Antibody side chains at the surface of a TraR/DksA zinc finger protein

The target is a TraR/DksA C4-type zinc finger protein from Rheinheimera: MLIQREQLQLLQQELQQRLHKLQQDFRQSHSKDGPDQAAERENDEVLQQLETQLAAELYAAEAALDRFDAGRYGLCSRCGQSIAAPRLQALPLTLYCQHCA

The starting binder is an antibody Fv, with its heavy (HC) and light (LC) chains each numbered sequentially: VH: DVQLQESGPSLVKPSQTLSLTCSVTGDSISSAGWSWIRKFPGNRLEYMGYVTSNGDANYNPSLKSRISITRDTSKNQYYLDLNSVTTEDTATYYCANIELDYWGQGTLVTVSA VL: DIVLTQSPATLSVTPGNSVSLSCRASQSIRKALHWYQQKSHESPRLLIKFANRLESGIPSRFSGSGSGTDFTLSINSVETEDFGMYFCQQVKGNPYTFGGGTKLEIK

Structure prediction before any mutation:
Amino acid sequence: MLIQREQLQLLQQELQQRLHKLQQDFRQSHSKDGPDQAAERENDEVLQQLETQLAAELYAAEAALDRFDAGRYGLCSRCGQSIAAPRLQALPLTLYCQHCA
Amino acid sequence: DVQLQESGPSLVKPSQTLSLTCSVTGDSISSAGWSWIRKFPGNRLEYMGYVTSNGDANYNPSLKSRISITRDTSKNQYYLDLNSVTTEDTATYYCANIELDYWGQGTLVTVSA
Amino acid sequence: DIVLTQSPATLSVTPGNSVSLSCRASQSIRKALHWYQQKSHESPRLLIKFANRLESGIPSRFSGSGSGTDFTLSINSVETEDFGMYFCQQVKGNPYTFGGGTKLEIK
């Protein structure tokens, strides 16, 4: 069964909401009293890494929607062949077929 | 790294077939997709089409009746054939991979009587 | 075909200043827009994919923005090697199409 545009759009919306919530939490993550700056720094580094990962996934979801609207979703970006349907079900944001990955 | 090099005639007469070769090094032509792009006088670029790793081609609809993109995997080369050329086909022709992050140097082809 | 209109046609800048180049699409292409640089006697060089994804090896002074029909390529603190032609390309429709280019030249 082929991926539908609605599935990609829901994924994009979920990633956008998660990124927005993480950014709100990040703005609120610092202690106002100034205790334990080492713990706050360690937590900030984890949150920044997660934000970077979520931003990358969001870009991939938006790019997948653009490829879908251009009729190119599911075509391998390296070789141009169709990506197998089971692979797209497991990795809906993949740019590459199994052989080019 | 992947390198691409166009070759072919620099002058073609109207009504003839323009034939170009792209020689690829640093990658197997059978493991990727490959494109042709041209740049007209006045800096207008046109995407002409591509061939996939299994030899299927996709063409710009405006060229579909005249264009053929083929390959020879034993020579690691792919080709452009453009039939029935006119002076309006005068351009610099580029080969590139399908993602357009590797380009040849380009070859100028003039169509003139 | 989706038409891309680039403006200005020519942009003169003193090195060290920042510039923005415009690309406008005849219909929404969401983020399906790439940017290329082409210097004299060279082949095009891919700078940015999908409006704002900077390609590996491209200096961070280049950035892209926009969605829908209006797109911008920005160069923060232009360097002398940045002068040349800049083209946008849409990858939503068939065929792919390019803008007419903006020439970035020294003031």

Every structure and every effect on binding described here is computed rather than measured.

In step 1, HC p.Thr52Phe is likely a setback. In the parent, meaning the best design so far, HC Thr52 of CDR-H2 rests against target Gly80. The variant cannot be placed reliably on the target, so its contacts are unknown. Lying against glycine means lying close to backbone, where a phenyl ring may not fit. The parent is kept.

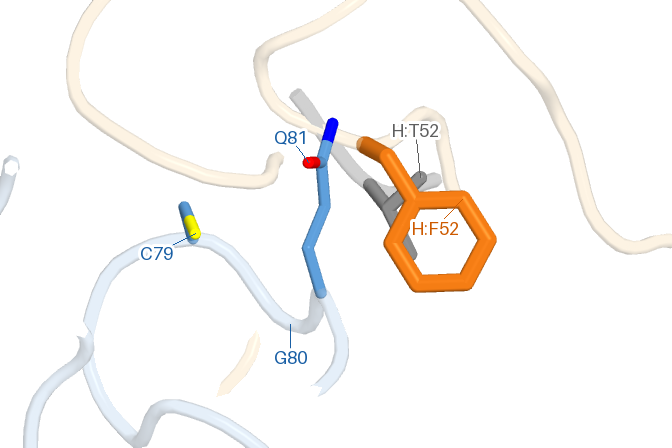
HC p.Thr52Phe is shown with the old side chain in gray, the new one in orange, and target Cys79, Gly80 and Gln81 in blue. These views use one predicted model apiece and draw its polar contacts as dashes; only those that persist from model to model count as bonds in the text.

In step 2, the HC p.Asn54Ser/LC p.Tyr96Phe variant looks like a worse binder than the parent in the prediction. HC Asn54 touches target Gln81, while LC Tyr96 lies against target Arg72 and hydrogen bonds to it. Serine shortens the first side chain and phenylalanine removes the hydroxyl from the second. Either loss could matter, and the variant has no dependable pose to consult. Both mutations are dropped.

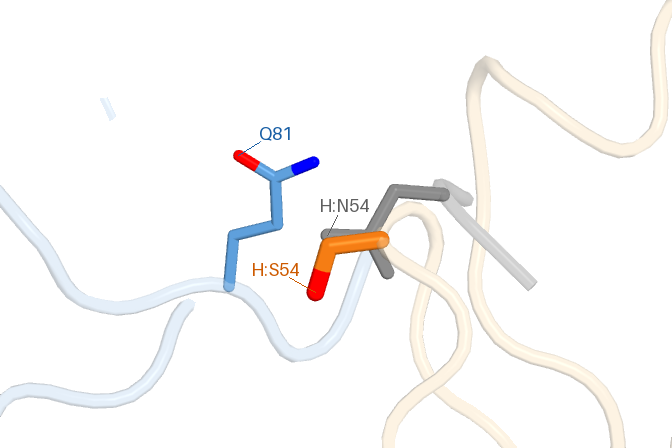
HC p.Asn54Ser is shown beside target Gln81.

In step 3, the HC p.Glu99Gln/LC p.Lys31Asn variant shows poorer predicted binding. HC Glu99 contacts target Ser77 and hydrogen bonds to the target's own Tyr96. LC Lys31 makes a salt bridge with target Glu62 and a backbone hydrogen bond to target Asp66. The variant's placement is uncertain, but each mutation removes a charge, so weaker electrostatic pairing is plausible. The parent stays.

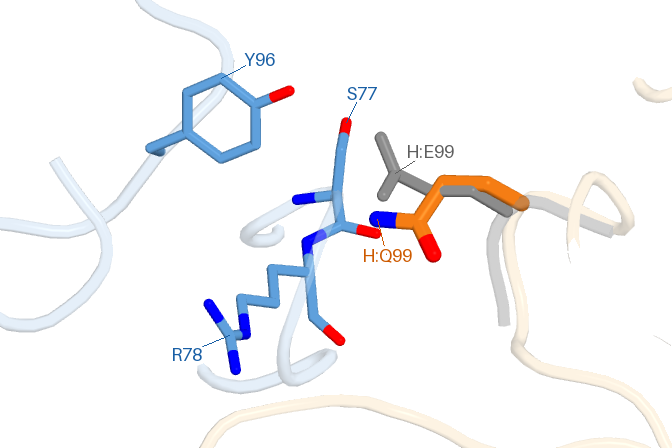
HC p.Glu99Gln is laid onto the parent's pose near target Ser77, Arg78 and Tyr96.

Step 4 compares the parent with LC p.Ile29Thr/p.Arg30Ile, and of the two, neither is expected to be the better binder. LC position 29 goes from grazing target Asp66 to having no stable contact. LC Arg30 forms salt bridges with target Asp66 and Asp69 but sits near the like charge of target Arg5, whereas isoleucine simply leans on Asp69. Among other shifts, HC Glu99 gains a salt bridge with target Arg72. Gains and losses may cancel, and the parent is retained.

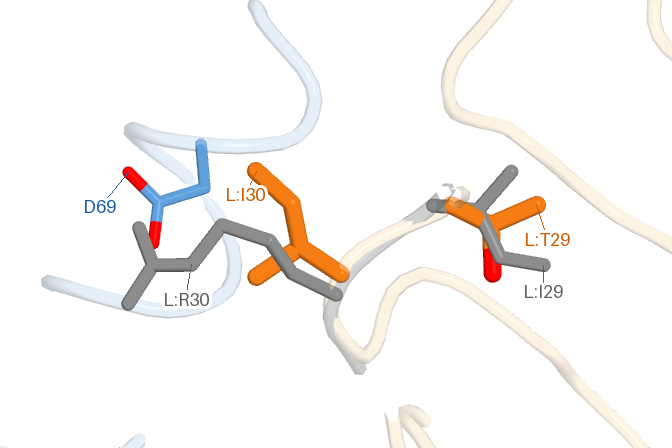
LC p.Ile29Thr/p.Arg30Ile is shown near target Asp69, with the parent laid onto the new pose.

In step 5, introducing HC p.Asn54Ser alone leaves predicted affinity about the same. Serine hydrogen bonds to target Gln81 where asparagine packed against it. LC Gly93 gains a backbone hydrogen bond to target Arg72, while HC Ser31 loses its bonds to target Arg78 and LC Arg30 its bridge to target Asp69. This tolerance suggests that the setback in step 2 comes from LC p.Tyr96Phe or from the combination. The serine is not adopted.

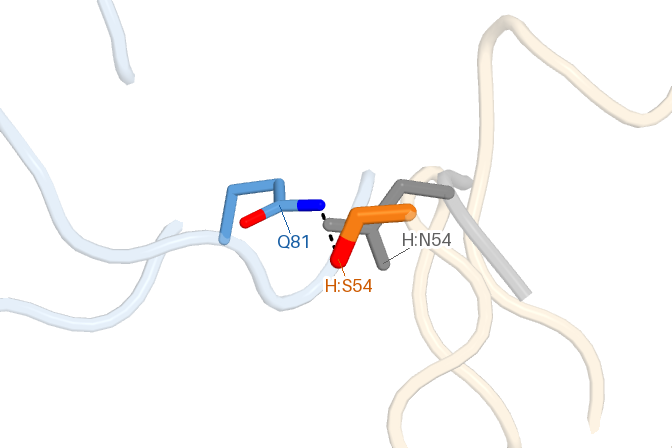
HC p.Asn54Ser is drawn with target Gln81.

In step 6, LC p.Asn94Arg is likely a change for the worse. LC Asn94 in CDR-L3 only brushes target Arg72, and no trustworthy pose emerges for the variant. A long, positive side chain near another arginine could bring both crowding and repulsion. Asparagine remains.

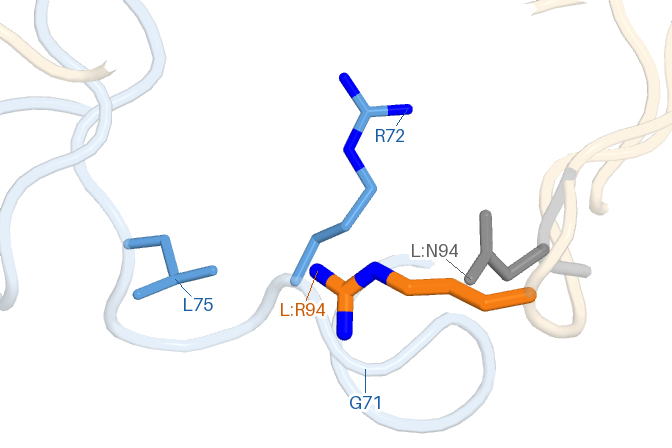
LC p.Asn94Arg is shown near target Gly71, Arg72 and Leu75.

In step 7, the modelled HC p.Gly33Ser/LC p.Gly93Arg variant looks like a weaker binder than the parent. HC Gly33 shares a main-chain hydrogen bond with target Arg78, and LC Gly93 skims target Ala70 and Arg72. Glycine allows close approaches and unusual backbone angles, so either replacement might distort a loop, although the variant's pose is too uncertain to tell. Both glycines are kept.

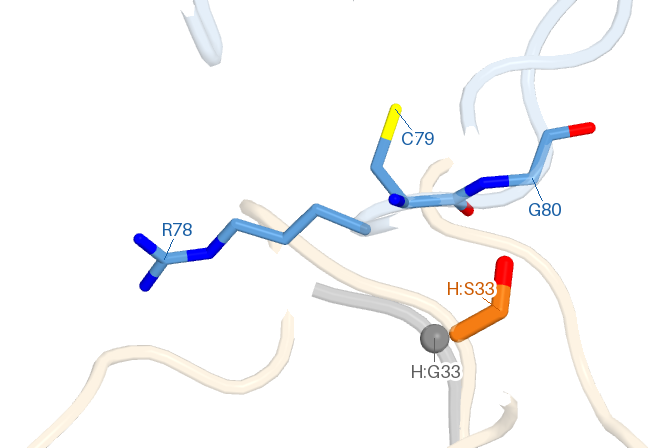
HC p.Gly33Ser is laid onto the parent's pose beside target Arg78, Cys79 and Gly80.

In step 8, the LC p.Arg30Ser/p.Tyr96Phe variant shows better predicted binding. LC Ser30 gives up the salt bridges with target Asp66 and Asp69 and hardly reaches the latter, but it also removes a positive charge from near target Arg5. LC Phe96 lacks the hydrogen bond to target Arg72 and touches it only lightly. Meanwhile LC Lys31 gains packing against target Asp66, and LC Arg53 gains packing and a salt bridge with target Glu62.

The light chain may be settling differently on the acidic helix. Neither mutation can take the credit alone, and since LC p.Tyr96Phe also appears in step 2, its effect may depend on its partner. This variant becomes the parent.

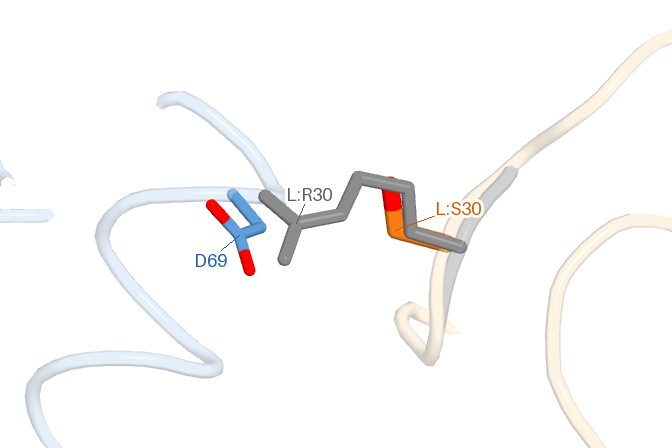
LC p.Arg30Ser is shown near target Asp69, with the previous binder laid onto the new pose.

Step 9 sets HC p.Asn54Phe/LC p.Arg53Lys against the new parent, and the better predicted binder is the parent. There, HC Asn54 both touches and hydrogen bonds to target Gln81. LC Arg53 lies across target Tyr59, Glu62 and Ala63, bonds to the Glu62 backbone, and forms salt bridges with Glu62 and Asp66. The variant has no reliable pose. Phenylalanine cannot replace the amide's hydrogen bond, and lysine keeps the charge without arginine's broad, flat head, so either could be responsible. Neither is kept.

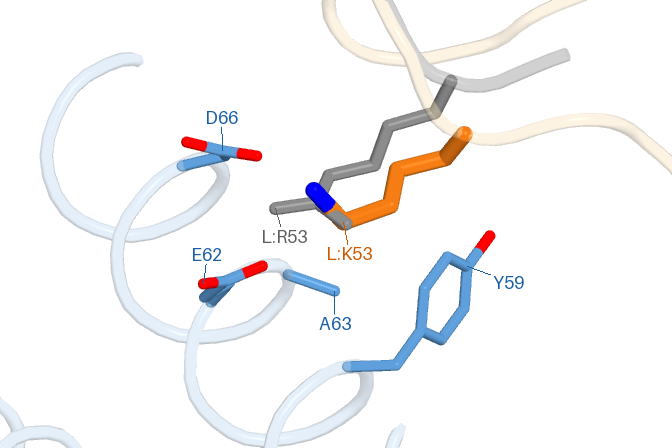
LC p.Arg53Lys is shown with target Tyr59, Glu62, Ala63 and Asp66.

In step 10, introducing HC p.Ala32Glu/p.Thr52Asn lowers predicted affinity. HC Ala32 sits against target Arg78, and HC Thr52 now contacts target Gly80 and Gln81, hydrogen bonding to the latter. Glutamate near arginine sounds attractive, but a salt bridge needs room and suitable geometry. Asparagine, for its part, lacks threonine's compact branched shape. With the variant's position unresolved, these are only possible causes, and the parent stands.

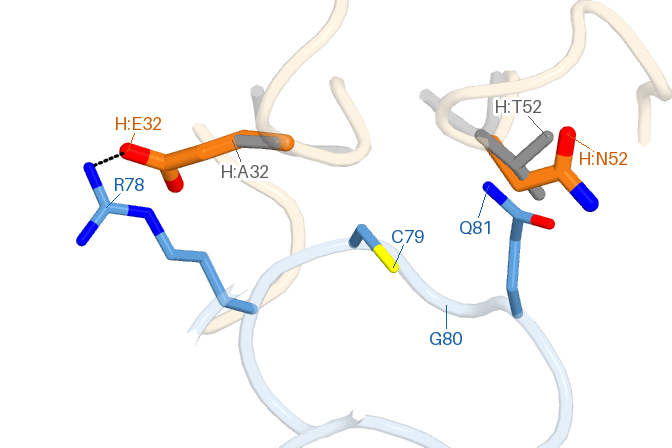
HC p.Ala32Glu/p.Thr52Asn is drawn with target Arg78, Cys79, Gly80 and Gln81.

In step 11, HC p.Ala32Ser is likely a setback. Alanine's packing against target Arg78 gives way to faint contact with Arg78 and Cys79, and LC Arg53 loses its salt bridge with target Glu62. The site appears to prefer a small nonpolar group, which would also fit the glutamate result in step 10. Alanine stays.

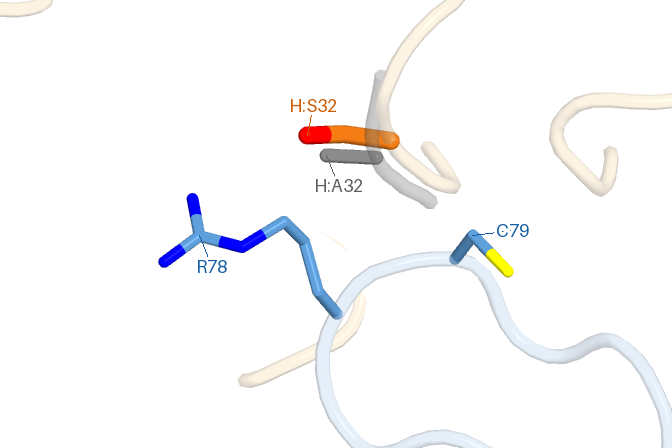
HC p.Ala32Ser is shown beside target Arg78 and Cys79.

In step 12, the HC p.Ser53Pro/p.Glu99Asp variant looks, by computation, like a worse binder than the parent. HC Ser53 lies against target Cys79 and shares a main-chain hydrogen bond with it, while HC Glu99 contacts target Ser77. Proline restricts the backbone and has no amide hydrogen to donate, and aspartate shortens the acid's reach. Either might disturb the fit, but no convincing pose is available. Both are discarded.

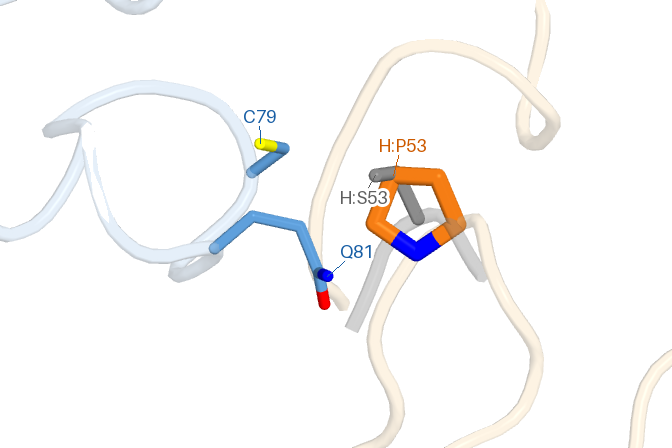
HC p.Ser53Pro is shown near target Cys79 and Gln81.

In step 13, the LC p.Arg53Met variant shows far poorer predicted binding and cannot be positioned with confidence. Methionine is long and flexible, yet it cannot reproduce arginine's salt bridges with target Glu62 and Asp66 or its bond to the Glu62 backbone. Because this mutation comes alone, it marks the position as important, probably through charge and hydrogen bonding. Arginine is retained.

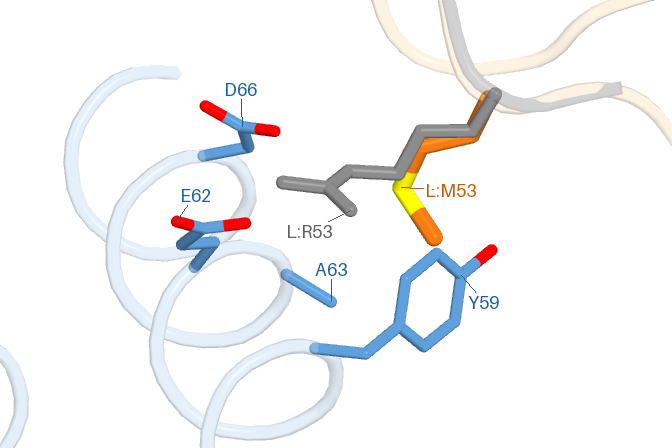
LC p.Arg53Met is laid onto the parent's pose by target Tyr59, Glu62, Ala63 and Asp66.

Step 14 compares the parent with HC p.Ile29Val/p.Ile98Leu, and the variant is expected to be the better binder. HC position 29 makes no lasting target contact with either side chain. HC Ile98 lightly touches target Ser77, Arg78 and Gly80, and leucine extends that light contact to Cys76 and Cys79. Next door, HC Glu99 gains salt bridges with target Arg67 and Arg72. Moving the branch point at position 98 may let CDR-H3 sit more favorably, though the valine could also contribute. LC Arg53 loses its bridge to target Glu62, so that loss alone is unlikely to explain step 11. Both mutations are carried forward.

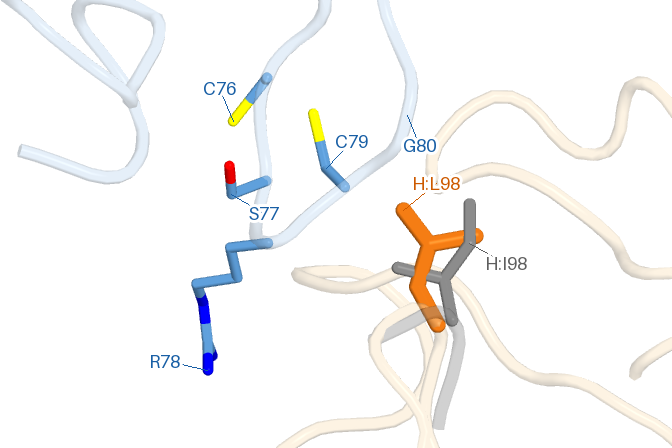
HC p.Ile98Leu is shown with target Cys76, Ser77, Arg78, Cys79 and Gly80.

In step 15, introducing LC p.Lys31Arg raises predicted affinity. In this parent, LC Lys31 rests against target Asp66 without a salt bridge. Arginine keeps the packing and adds the bridge, and LC Phe96 comes to lie against target Arg72. The charge is unchanged, so the gain probably reflects the reach and geometry of the guanidinium group. This variant becomes the parent.

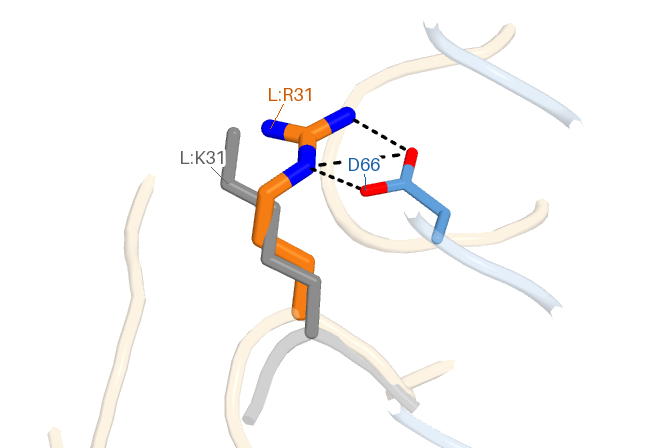
LC p.Lys31Arg is drawn beside target Asp66.

In step 16, HC p.Ser53Arg/p.Leu98Gly is likely a setback. HC Arg53 preserves serine's main-chain bond and packing with target Cys79 and adds contacts with target Gln81 and His99. HC Gly98, however, loses leucine's light contacts along the target loop. The bridge from HC Glu99 to target Arg67 also disappears, as does the packing of LC Phe96 on target Arg72. Lost support in CDR-H3 may outweigh the added contacts, but the mutations are not tested separately. The parent is kept.

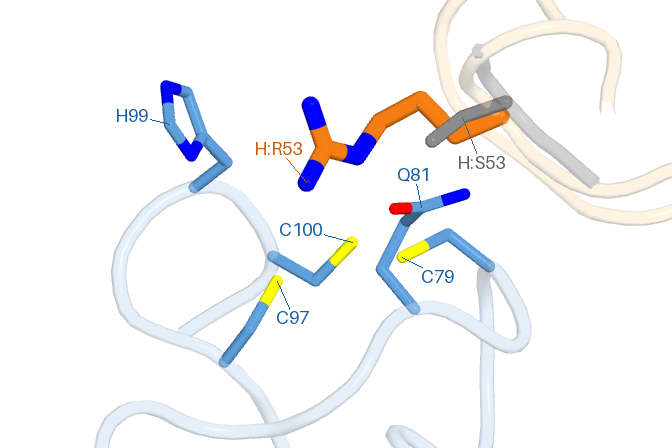
HC p.Ser53Arg is shown with target Cys79, Gln81, Cys97, His99 and Cys100.

The best design overall comes from step 15 and carries HC p.Ile29Val/p.Ile98Leu and LC p.Arg30Ser/p.Lys31Arg/p.Tyr96Phe. It is predicted to bind far better than the start, with moderate confidence in its modelled interface.

Its sequence is: VH: DVQLQESGPSLVKPSQTLSLTCSVTGDSVSSAGWSWIRKFPGNRLEYMGYVTSNGDANYNPSLKSRISITRDTSKNQYYLDLNSVTTEDTATYYCANLELDYWGQGTLVTVSA VL: DIVLTQSPATLSVTPGNSVSLSCRASQSISRALHWYQQKSHESPRLLIKFANRLESGIPSRFSGSGSGTDFTLSINSVETEDFGMYFCQQVKGNPFTFGGGTKLEIK

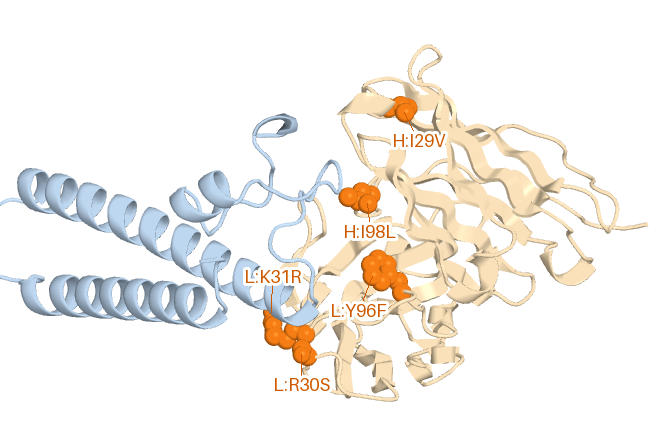
The final complex shows the target in pale blue and the binder in pale orange, with side chains that differ from the start as orange spheres.

The predictions favor a binder that holds two neighboring surfaces. On the target helix bearing Glu62 and Asp66, they favor arginine at LC 31 and LC 53, both pairing with Asp66, with LC Phe50 packed alongside. Exchanging LC Arg53 for the uncharged methionine brings the largest predicted loss. Positive charge is not favored everywhere, however: arginine at LC 94, near target Arg72, fares worse, and serine at LC 30 is preferred when accompanied by phenylalanine at LC 96.

On the target loop from Cys76 to Gln81, the predictions favor compact side chains and main-chain hydrogen bonds. HC Ser31, Ala32 and Gly33 meet target Arg78, with HC Asp27 supplying the opposite charge. HC Ser53 bonds to the backbone of target Cys79, and HC Thr52 and Asn54 hydrogen bond to target Gln81. Leucine at HC 98, adopted together with valine at HC 29, sits beside a glutamate at HC 99 that reaches target Arg67. The predictions argue against an aromatic ring at HC 52 or a polar group at HC 32. More tentatively, since the evidence comes from paired mutations, they discourage replacing the glycines at HC 33 and LC 93, putting proline at HC 53, removing the side chain at HC 98, and shortening or neutralizing HC Glu99.